# Changes to a minibinder against an oomycete acyltransferase domain

A phenylalanine closed the target chain, its ring lying at the tip of a helix beside a stretch of loops. This site belonged to an oomycete UDP N-acetylglucosamine O-acyltransferase C-terminal domain-containing protein, and an 84-residue minibinder was modelled against it. All structures and binding effects here were computed, and none was measured.

Target sequence: EVHATAVVHPNAELGPNVLVGPYSVIGPDVVLEADVRLQSHVVIDGKTRMGSGTVVHPFASLGGEPQDKKHRMFAQDESRDLTLTVGSNCVIREHVTVHGSTSYSNAPTSVGDDCWLLCGAHVAHDSQLGRRVVVSNNVCIAGHVSIGDGAIIGGQVGLKQHVSVGPLAMVGGQSAVDGDVLPYGLVVGNRAKLAGLNLIGLRRAGVSRTDIKLLLRVYRYMF

Starting binder: PTLMDRIAALFGLTPQMKNILRTVMQFVAERGPELFKRELSRLLEVLRDFLAEKKSKEAGDKAYEKAKKVADEFIKAKPGKEDI

This is the structural model for those sequences.
């Protein structure tokens, strides 16, 4: 159902049981899969595809133009099918911003299935988030960042452009990350450094105590 | 069989630990061949010592020598991420 105050471009493709709340605005090149629920004051623009069951809270803005000077060179002649993909069953909280990919990129900005993007987070152009990623409040993800499956990014973290965060890594709140983060690692600090392993994540993944002890030895010796 | 399949067999690693270490070494490999070579060598040393504590120094040393040959062969080849 589309609320009477919502503005949905007639070319937008809405799957079955899609809800569009009051004062939301949906652009012409947007595809919303089944059971997507947009609350009030949501903007989805650009060539954006959103997977089934994803819920978007008020004042989120998805698919906007990259904050990148080189992008303007080709923006009006864009021929790509997609500039942003958002997976299924994600939760996108208030004031989240997710930008489309740059005109010189071969792939859309992407957010995998089952991600939580919490209030005020920013996902910049050309970034690639895996499945089950948690991006906490007011995290800033710069351009061309990759975040592996199951990683948890604590509140108010900044990720520098081109950083790769490995799967199941944990970044402590208020960290400034200027280098790659090892899978399963815990990093903290301004110019964040390895502080250990994401023990909670490893235990929840069913890793035995013996294997965790071995992995700790590996990380202490190698890195 | 991949590099980590062979190493895991030599040191008797659980399937889950094998997959974890594969993920780590694939991540390392993306950062460059010199880093990969260094960290692979260090990984084998840790596994040697771990197996030695679990069984015997002789078992650890034997597995290490075999794994070192496997690693040397792998590095000489044109290794891809999928081969790890």
């Amino acid at each position: 159902e589309v609320h009477a105050t919502a503005v949905v471009h007639p070319n937008a493709e809405l799957g079955p049981n899609v809800l569009v709340g009051p004062y939301s605005v949906i652009g012409p090149d947007v595809v919303l899969e089944a059971d997507v629920r947009l609350q009030s004051h949501v903007v989805i623009d650009g060539k954006t595809r959103m997977g089934s069951g994803t819920v978007v809270h008020p004042f989120a803005s998805l698919g906007g133009e990259p904050q990148d000077k080189k992008h303007r060179m080709f923006a009006q002649d864009e021929s790509r099918d997609l500039t942003l993909t958002v997976g299924s069953n994600c939760v996108i909280r208030e004031h989240v911003t997710v930008h489309g990919s740059t005109s010189y990129s071969n792939a859309p900005t992407s957010v995998g299935d089952d991600c939580w993007l919490l209030c005020g987070a920013h996902v910049a152009h050309d970034s690639q988030l895996g499945r089950r990623v948690v991006v906490s409040n007011n995290v800033c993800i710069a351009g061309h960042v990759s975040i592996g499956d199951g990683a948890i990014i604590g509140g108010q973290v900044g990720l520098k452009q081109h950083v790769s965060v490995g799967p199941l890594a944990m970044v402590g709140g208020q960290s400034a990350v200027d280098g790659d983060v090892l899978p399963y690692g815990l990093v903290v600090g301004n110019r964040a450094k390895l502080a250990g392993l994401n023990l909670i994540g490893l235990r929840r993944a069913g890793v035995s105590r013996t294997d965790i002890k071995l992995l700790l030895r590996v990380y202490r010796y190698m890195f | 069989p991949t590099l980590m399949d062979r190493i895991a067999a030599l040191f008797g690693l659980t399937p889950q630990m094998k997959n974890i270490l594969r993920t780590v070494m694939q991540f390392v490999a993306e950062r460059g061949p010199e880093l990969f070579k260094r960290e692979l060598s260090r990984l084998l040393e840790v596994l040697r010592d771990f197996l030695a504590e679990k069984k015997s120094k002789e078992a650890g040393d034997k597995a290490y020598e075999k794994a070192k040959k496997v690693a040397d062969e792998f590095i000489k080849a044109k290794p891809g991420k999928e081969d790890i």

The binder met the site mainly through its second and third helices. Each mutant was made from the working design, the best one up to that point, and compared with it.

## 1. Ile20Met

The binder's Ile20, in helix 2, rested against target Tyr184, Val207 and Leu215. Scored against the target, Ile20Met gave a predicted gain in affinity and was carried forward. Methionine kept the same partners, so the contacts alone did not explain the gain. Its flexible, unbranched chain may have fitted this nonpolar pocket more comfortably.

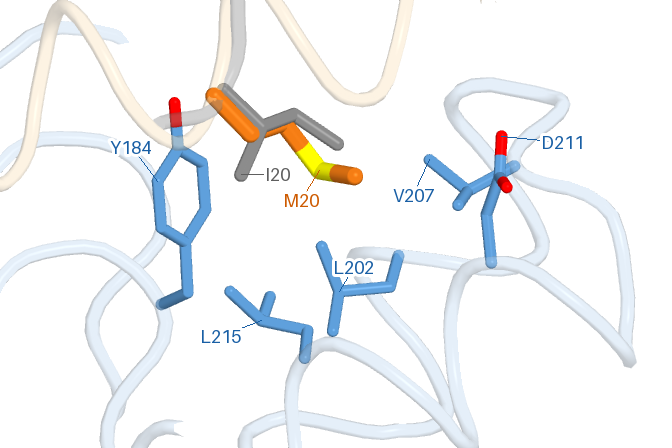
Ile20Met near target Tyr184, Val207 and Leu215, with the old side chain gray, the new one orange and target residues blue. These views use one predicted model apiece and draw its polar contacts as dashes; the description keeps to bonds found in a majority of the models.

## 2. Arg31Gln

Further along binder helix 2, Arg31 formed a salt bridge with target Asp180. Arg31Gln pushed predicted binding sharply downward and was dropped. Glutamine still hydrogen-bonded to the aspartate, but a neutral amide was apparently a poor substitute for a positive charge.

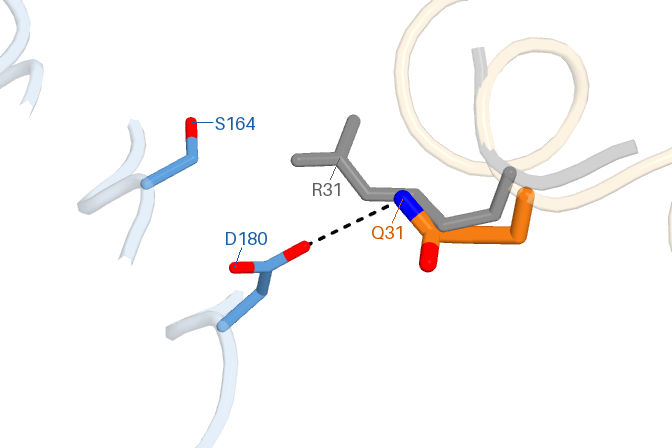
Arg31Gln beside target Ser164 and Asp180.

## 3. Met20Trp

The binder's new Met20 sat among target Tyr184, Val207 and Leu215. Met20Trp appeared highly detrimental to modelled binding, and methionine stayed. The mutant could not be placed reliably on the target. The rigid indole was probably too bulky for the pocket.

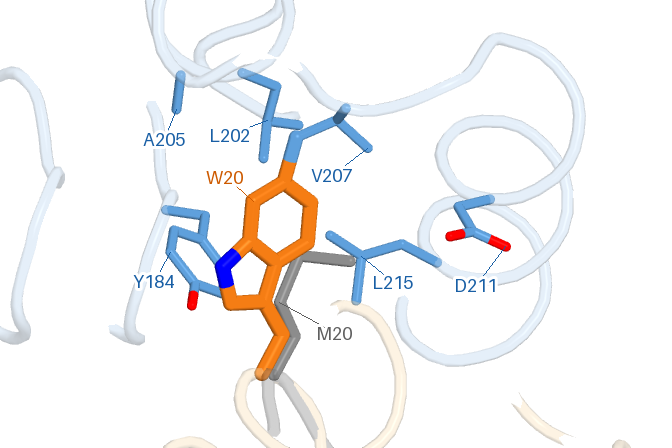
Met20Trp among target Tyr184, Val207 and Leu215.

## 4. Arg31Phe

This change put an aromatic ring in place of binder Arg31, the partner of target Asp180. What Arg31Phe did was greatly reduce predicted binding, so it was discarded. No dependable binding arrangement emerged. Phenylalanine offered neither charge nor a hydrogen bond, and together with the glutamine result this suggested that the aspartate needed a cation.

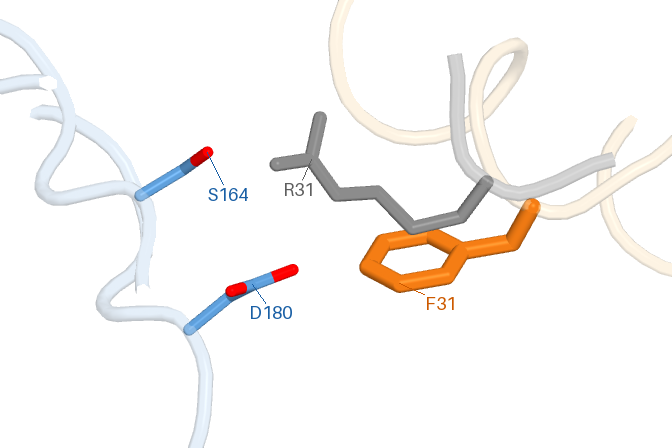
Arg31Phe near target Ser164 and Asp180.

## 5. Phe27Trp

Phe27, in binder helix 2, lay across the target's loops at Gly166, Asp180, Val181, Leu182 and Pro183. Against the working design, the computed outcome of Phe27Trp was essentially flat, and phenylalanine was retained. Tryptophan lost Gly166 but held the rest. This surface seemed to accommodate either ring without rewarding the larger one.

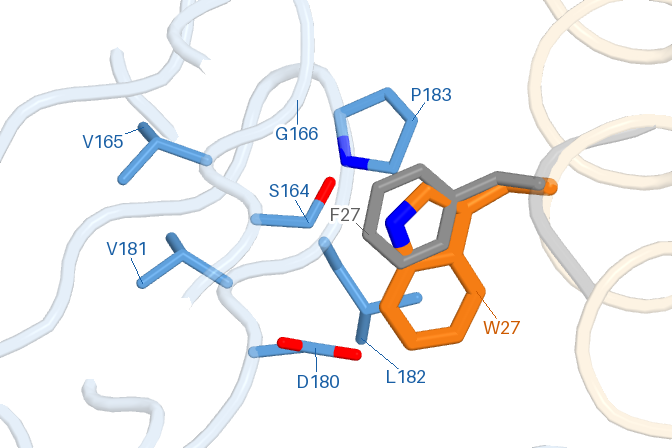
Phe27Trp against target Gly166 and the Asp180 to Pro183 stretch.

## 6. Leu43Trp

In binder helix 3, Leu43 touched target Val218 and Met222. Leu43Trp brought a large loss in predicted affinity and was set aside. Tryptophan reached the same residues, but binder Val24 and Val28 both lost target Phe223, with Val24 picking up Pro183 and Met222 instead. Binder Arg42 also switched its backbone hydrogen bond from target Met222 to Tyr221. The extra bulk likely disturbed the fit around the target's chain end.

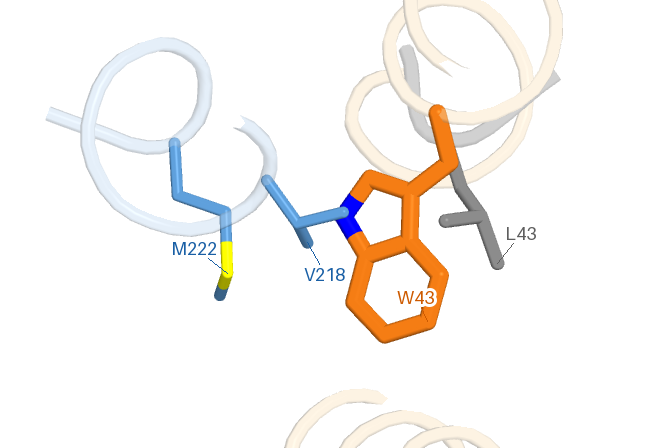
Leu43Trp beside target Val218 and Met222.

## 7. Leu21Val

The binder's Leu21, in helix 2, leaned on target Val218. Leu21Val drove computed binding far downward, and leucine was kept. Valine made no consistent contact with the target, and binder Phe27 lost target Val181. The shorter side chain, which also favors helices less, may have weakened the binder's own packing and shifted helix 2.

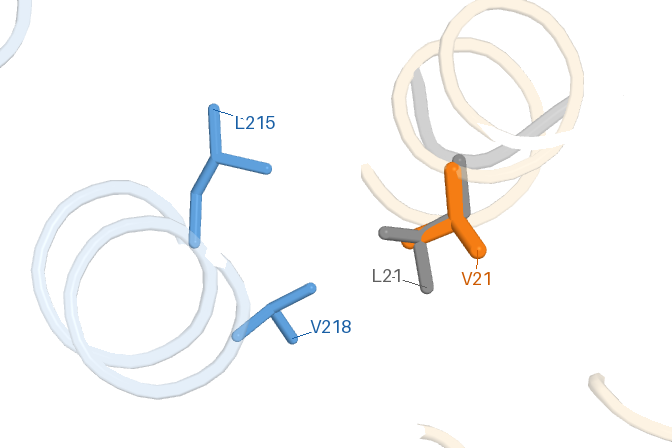
Leu21Val near target Leu215 and Val218.

## 8. Met25Ile

Met25, also in binder helix 2, only grazed target Met222. Met25Ile appeared detrimental to predicted binding and was not adopted. Isoleucine grazed the same residue, leaving the loss unexplained by contacts. Branching close to the backbone may have suited the helix less well.

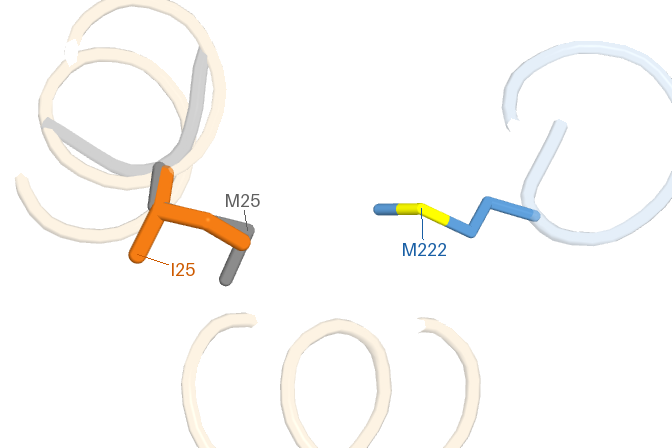
Met25Ile near target Met222.

## 9. Met20Gln

Binder Met20, against target Tyr184, Val207 and Leu215, was exchanged for a polar residue of similar length. Met20Gln severely reduced modelled binding, so methionine again remained. The complex had no trustworthy geometry. Burying an amide among these greasy side chains would probably cost hydrogen bonds to water with little in return.

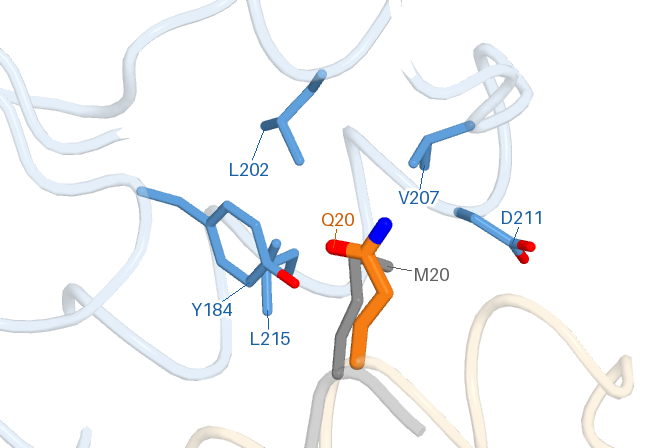
Met20Gln among target Tyr184, Val207 and Leu215.

## 10. Leu13Gly

Leu13, in the binder loop before helix 2, made only glancing contact with target Leu214. Compared with the working design, Leu13Gly was strongly negative for computed binding and was rejected. The binder's position became uncertain. So light a contact hardly accounted for this, but glycine could have loosened the loop or removed packing within the binder.

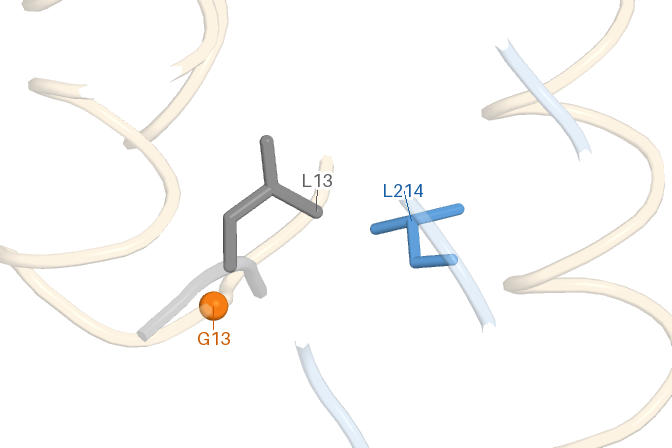
Leu13Gly near target Leu214.

## 11. Leu13Ala

Binder Leu13, at the fringe of target Leu214, was next trimmed to a methyl group. Leu13Ala showed a large predicted loss in affinity, and leucine stayed. Again no reliable placement was found. Since alanine lacks glycine's unusual flexibility, the missing nonpolar bulk was the likelier cause of both results.

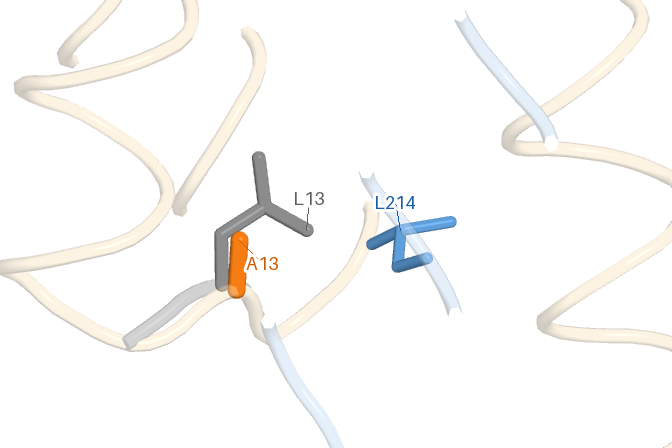
Leu13Ala near target Leu214.

## 12. Glu45Tyr

Glu45, in binder helix 3, lay against target Tyr221 and hydrogen-bonded to it. Glu45Tyr moved predicted binding essentially nowhere and was not kept. Tyrosine preserved the packing without the hydrogen bond. Either that bond was worth little, or contact between the rings made up for it.

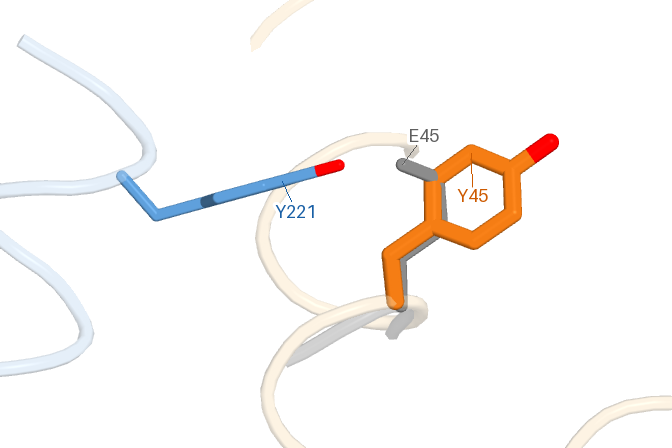
Glu45Tyr beside target Tyr221.

## 13. Glu39Ile

The binder's Glu39, in helix 3, rested on the target's last residues, Met222 and Phe223. Glu39Ile appeared unfavorable for computed binding and was dropped. Isoleucine touched the same pair, while binder Met20 lost target Leu215. A short, branched nonpolar group may have fitted this spot poorly and nudged the binder out of position.

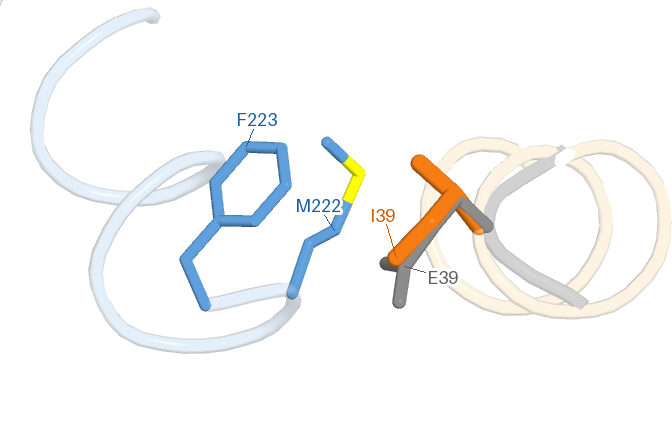
Glu39Ile against target Met222 and Phe223.

## 14. Glu39Lys

Here binder Glu39, still against target Met222 and Phe223, had its charge reversed. What Glu39Lys did was boost predicted binding, and this mutant became the working design. Lysine kept the packing and added a hydrogen bond to the Met222 backbone. Binder Arg42 moved its own bond from that backbone to target Tyr221's, and binder Leu21 lost target Val218, suggesting that this contact was itself dispensable.

The end of a helix exposes carbonyl oxygens, which plausibly favored lysine's positive tip. Isoleucine had also removed the negative charge, so removal alone did not seem sufficient.

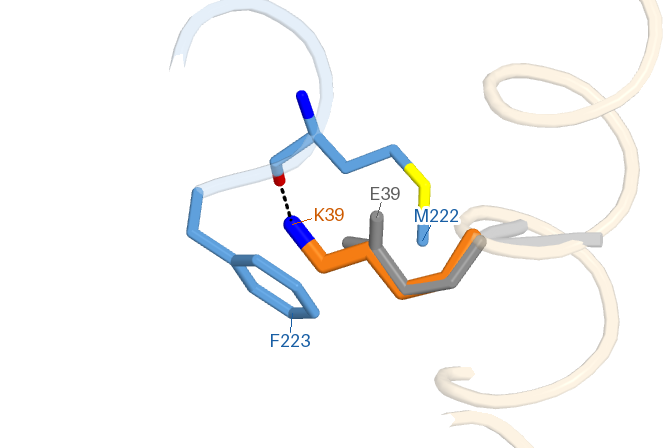
Glu39Lys against target Met222 and Phe223.

## 15. Met17Phe

Met17, early in binder helix 2, contacted target Asp211, Leu214 and Leu215. Next to the working design, Met17Phe was about level in computed binding, and methionine was retained. The ring kept those partners, but binder Thr14 no longer packed against target Asp211, and binder Met20 lost target Leu215. Any benefit from the ring may have been offset by displacing its neighbors.

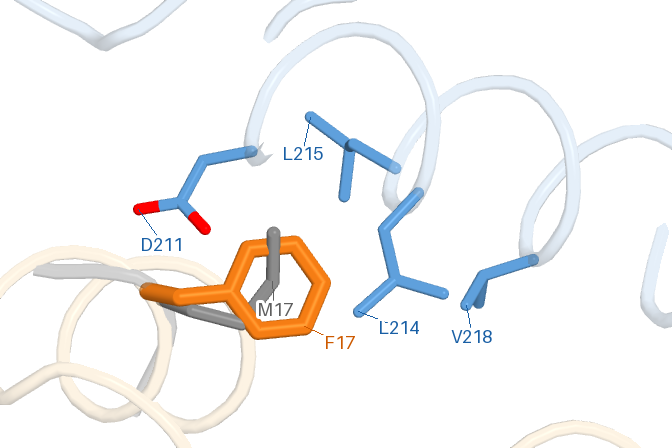
Met17Phe near target Asp211, Leu214 and Leu215.

## 16. Phe50Ile

Phe50, in binder helix 3, covered target Leu214. Phe50Ile produced no clear change in predicted affinity and was not carried forward. Isoleucine held Leu214 and also reached target Arg217. Elsewhere, binder Thr23 gained a hydrogen bond to target Tyr184, while binder Leu43 and Val46 lost target Val218 and Arg217, respectively. These shifts apparently balanced out.

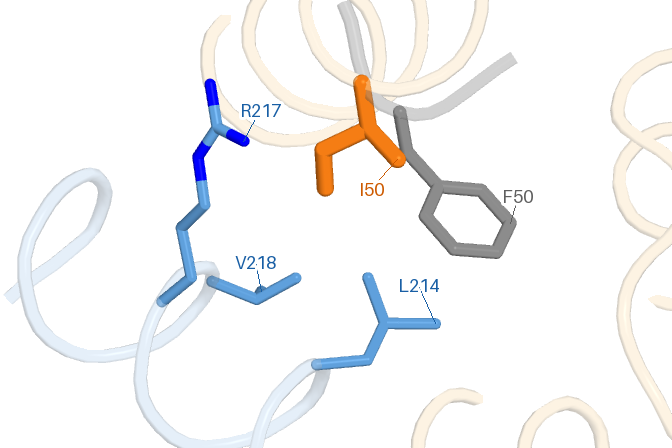
Phe50Ile beside target Leu214 and Arg217.

## 17. Asp49Ala

Asp49, in binder helix 3, scarcely reached target Arg217. Asp49Ala left modelled binding about where it was, and aspartate stayed. Alanine was equally peripheral, though binder Gln16 gained a hydrogen bond to the backbone of target Ala205. The aspartate probably added little, as binder Glu53 already supplied a salt bridge to that arginine.

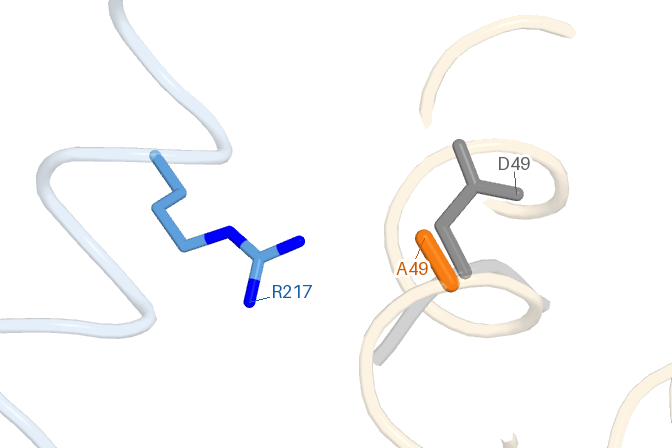
Asp49Ala near target Arg217.

## The final design and what the target wants

The best design was Ile20Met/Glu39Lys. It was predicted to bind far better than the starting binder, and its interface was modelled with confidence.

Final binder: PTLMDRIAALFGLTPQMKNMLRTVMQFVAERGPELFKRKLSRLLEVLRDFLAEKKSKEAGDKAYEKAKKVADEFIKAKPGKEDI

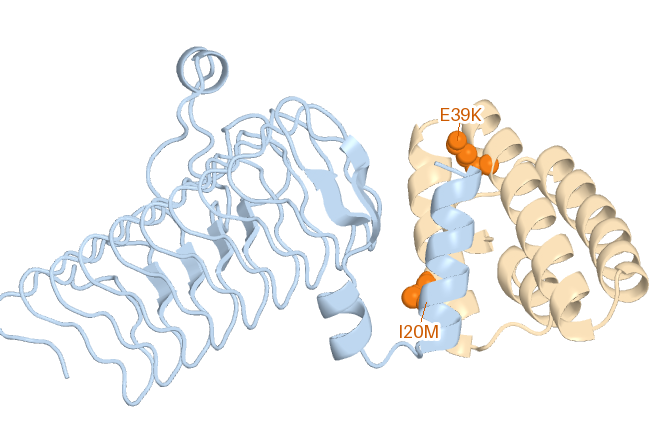
The final complex, with the target pale blue, the binder pale orange and the side chains changed from the start as orange spheres.

The predictions favored a nonpolar center with well-placed positive charges. Binder position 20 did best with flexible methionine against target Tyr184, Val207 and Leu215. Position 31 needed arginine, of the residues tried, opposite target Asp180, and position 39 preferred lysine at the target's Met222 backbone. Either phenylalanine or tryptophan at position 27 covered the target's loops, while leucine suited position 43 against target Val218 and Met222. Binder Val24 and Val28 packed around target Phe223, though neither was varied.

Binder positions 17, 45, 49 and 50 each tolerated the substitution tried, without a predicted gain. The predictions argued against tryptophan at 20 or 43, glutamine at 20, neutral residues at 31 and isoleucine at 25 or 39. They also argued against shrinking binder Leu13 or Leu21, which seemed to matter more than their sparse target contacts suggested.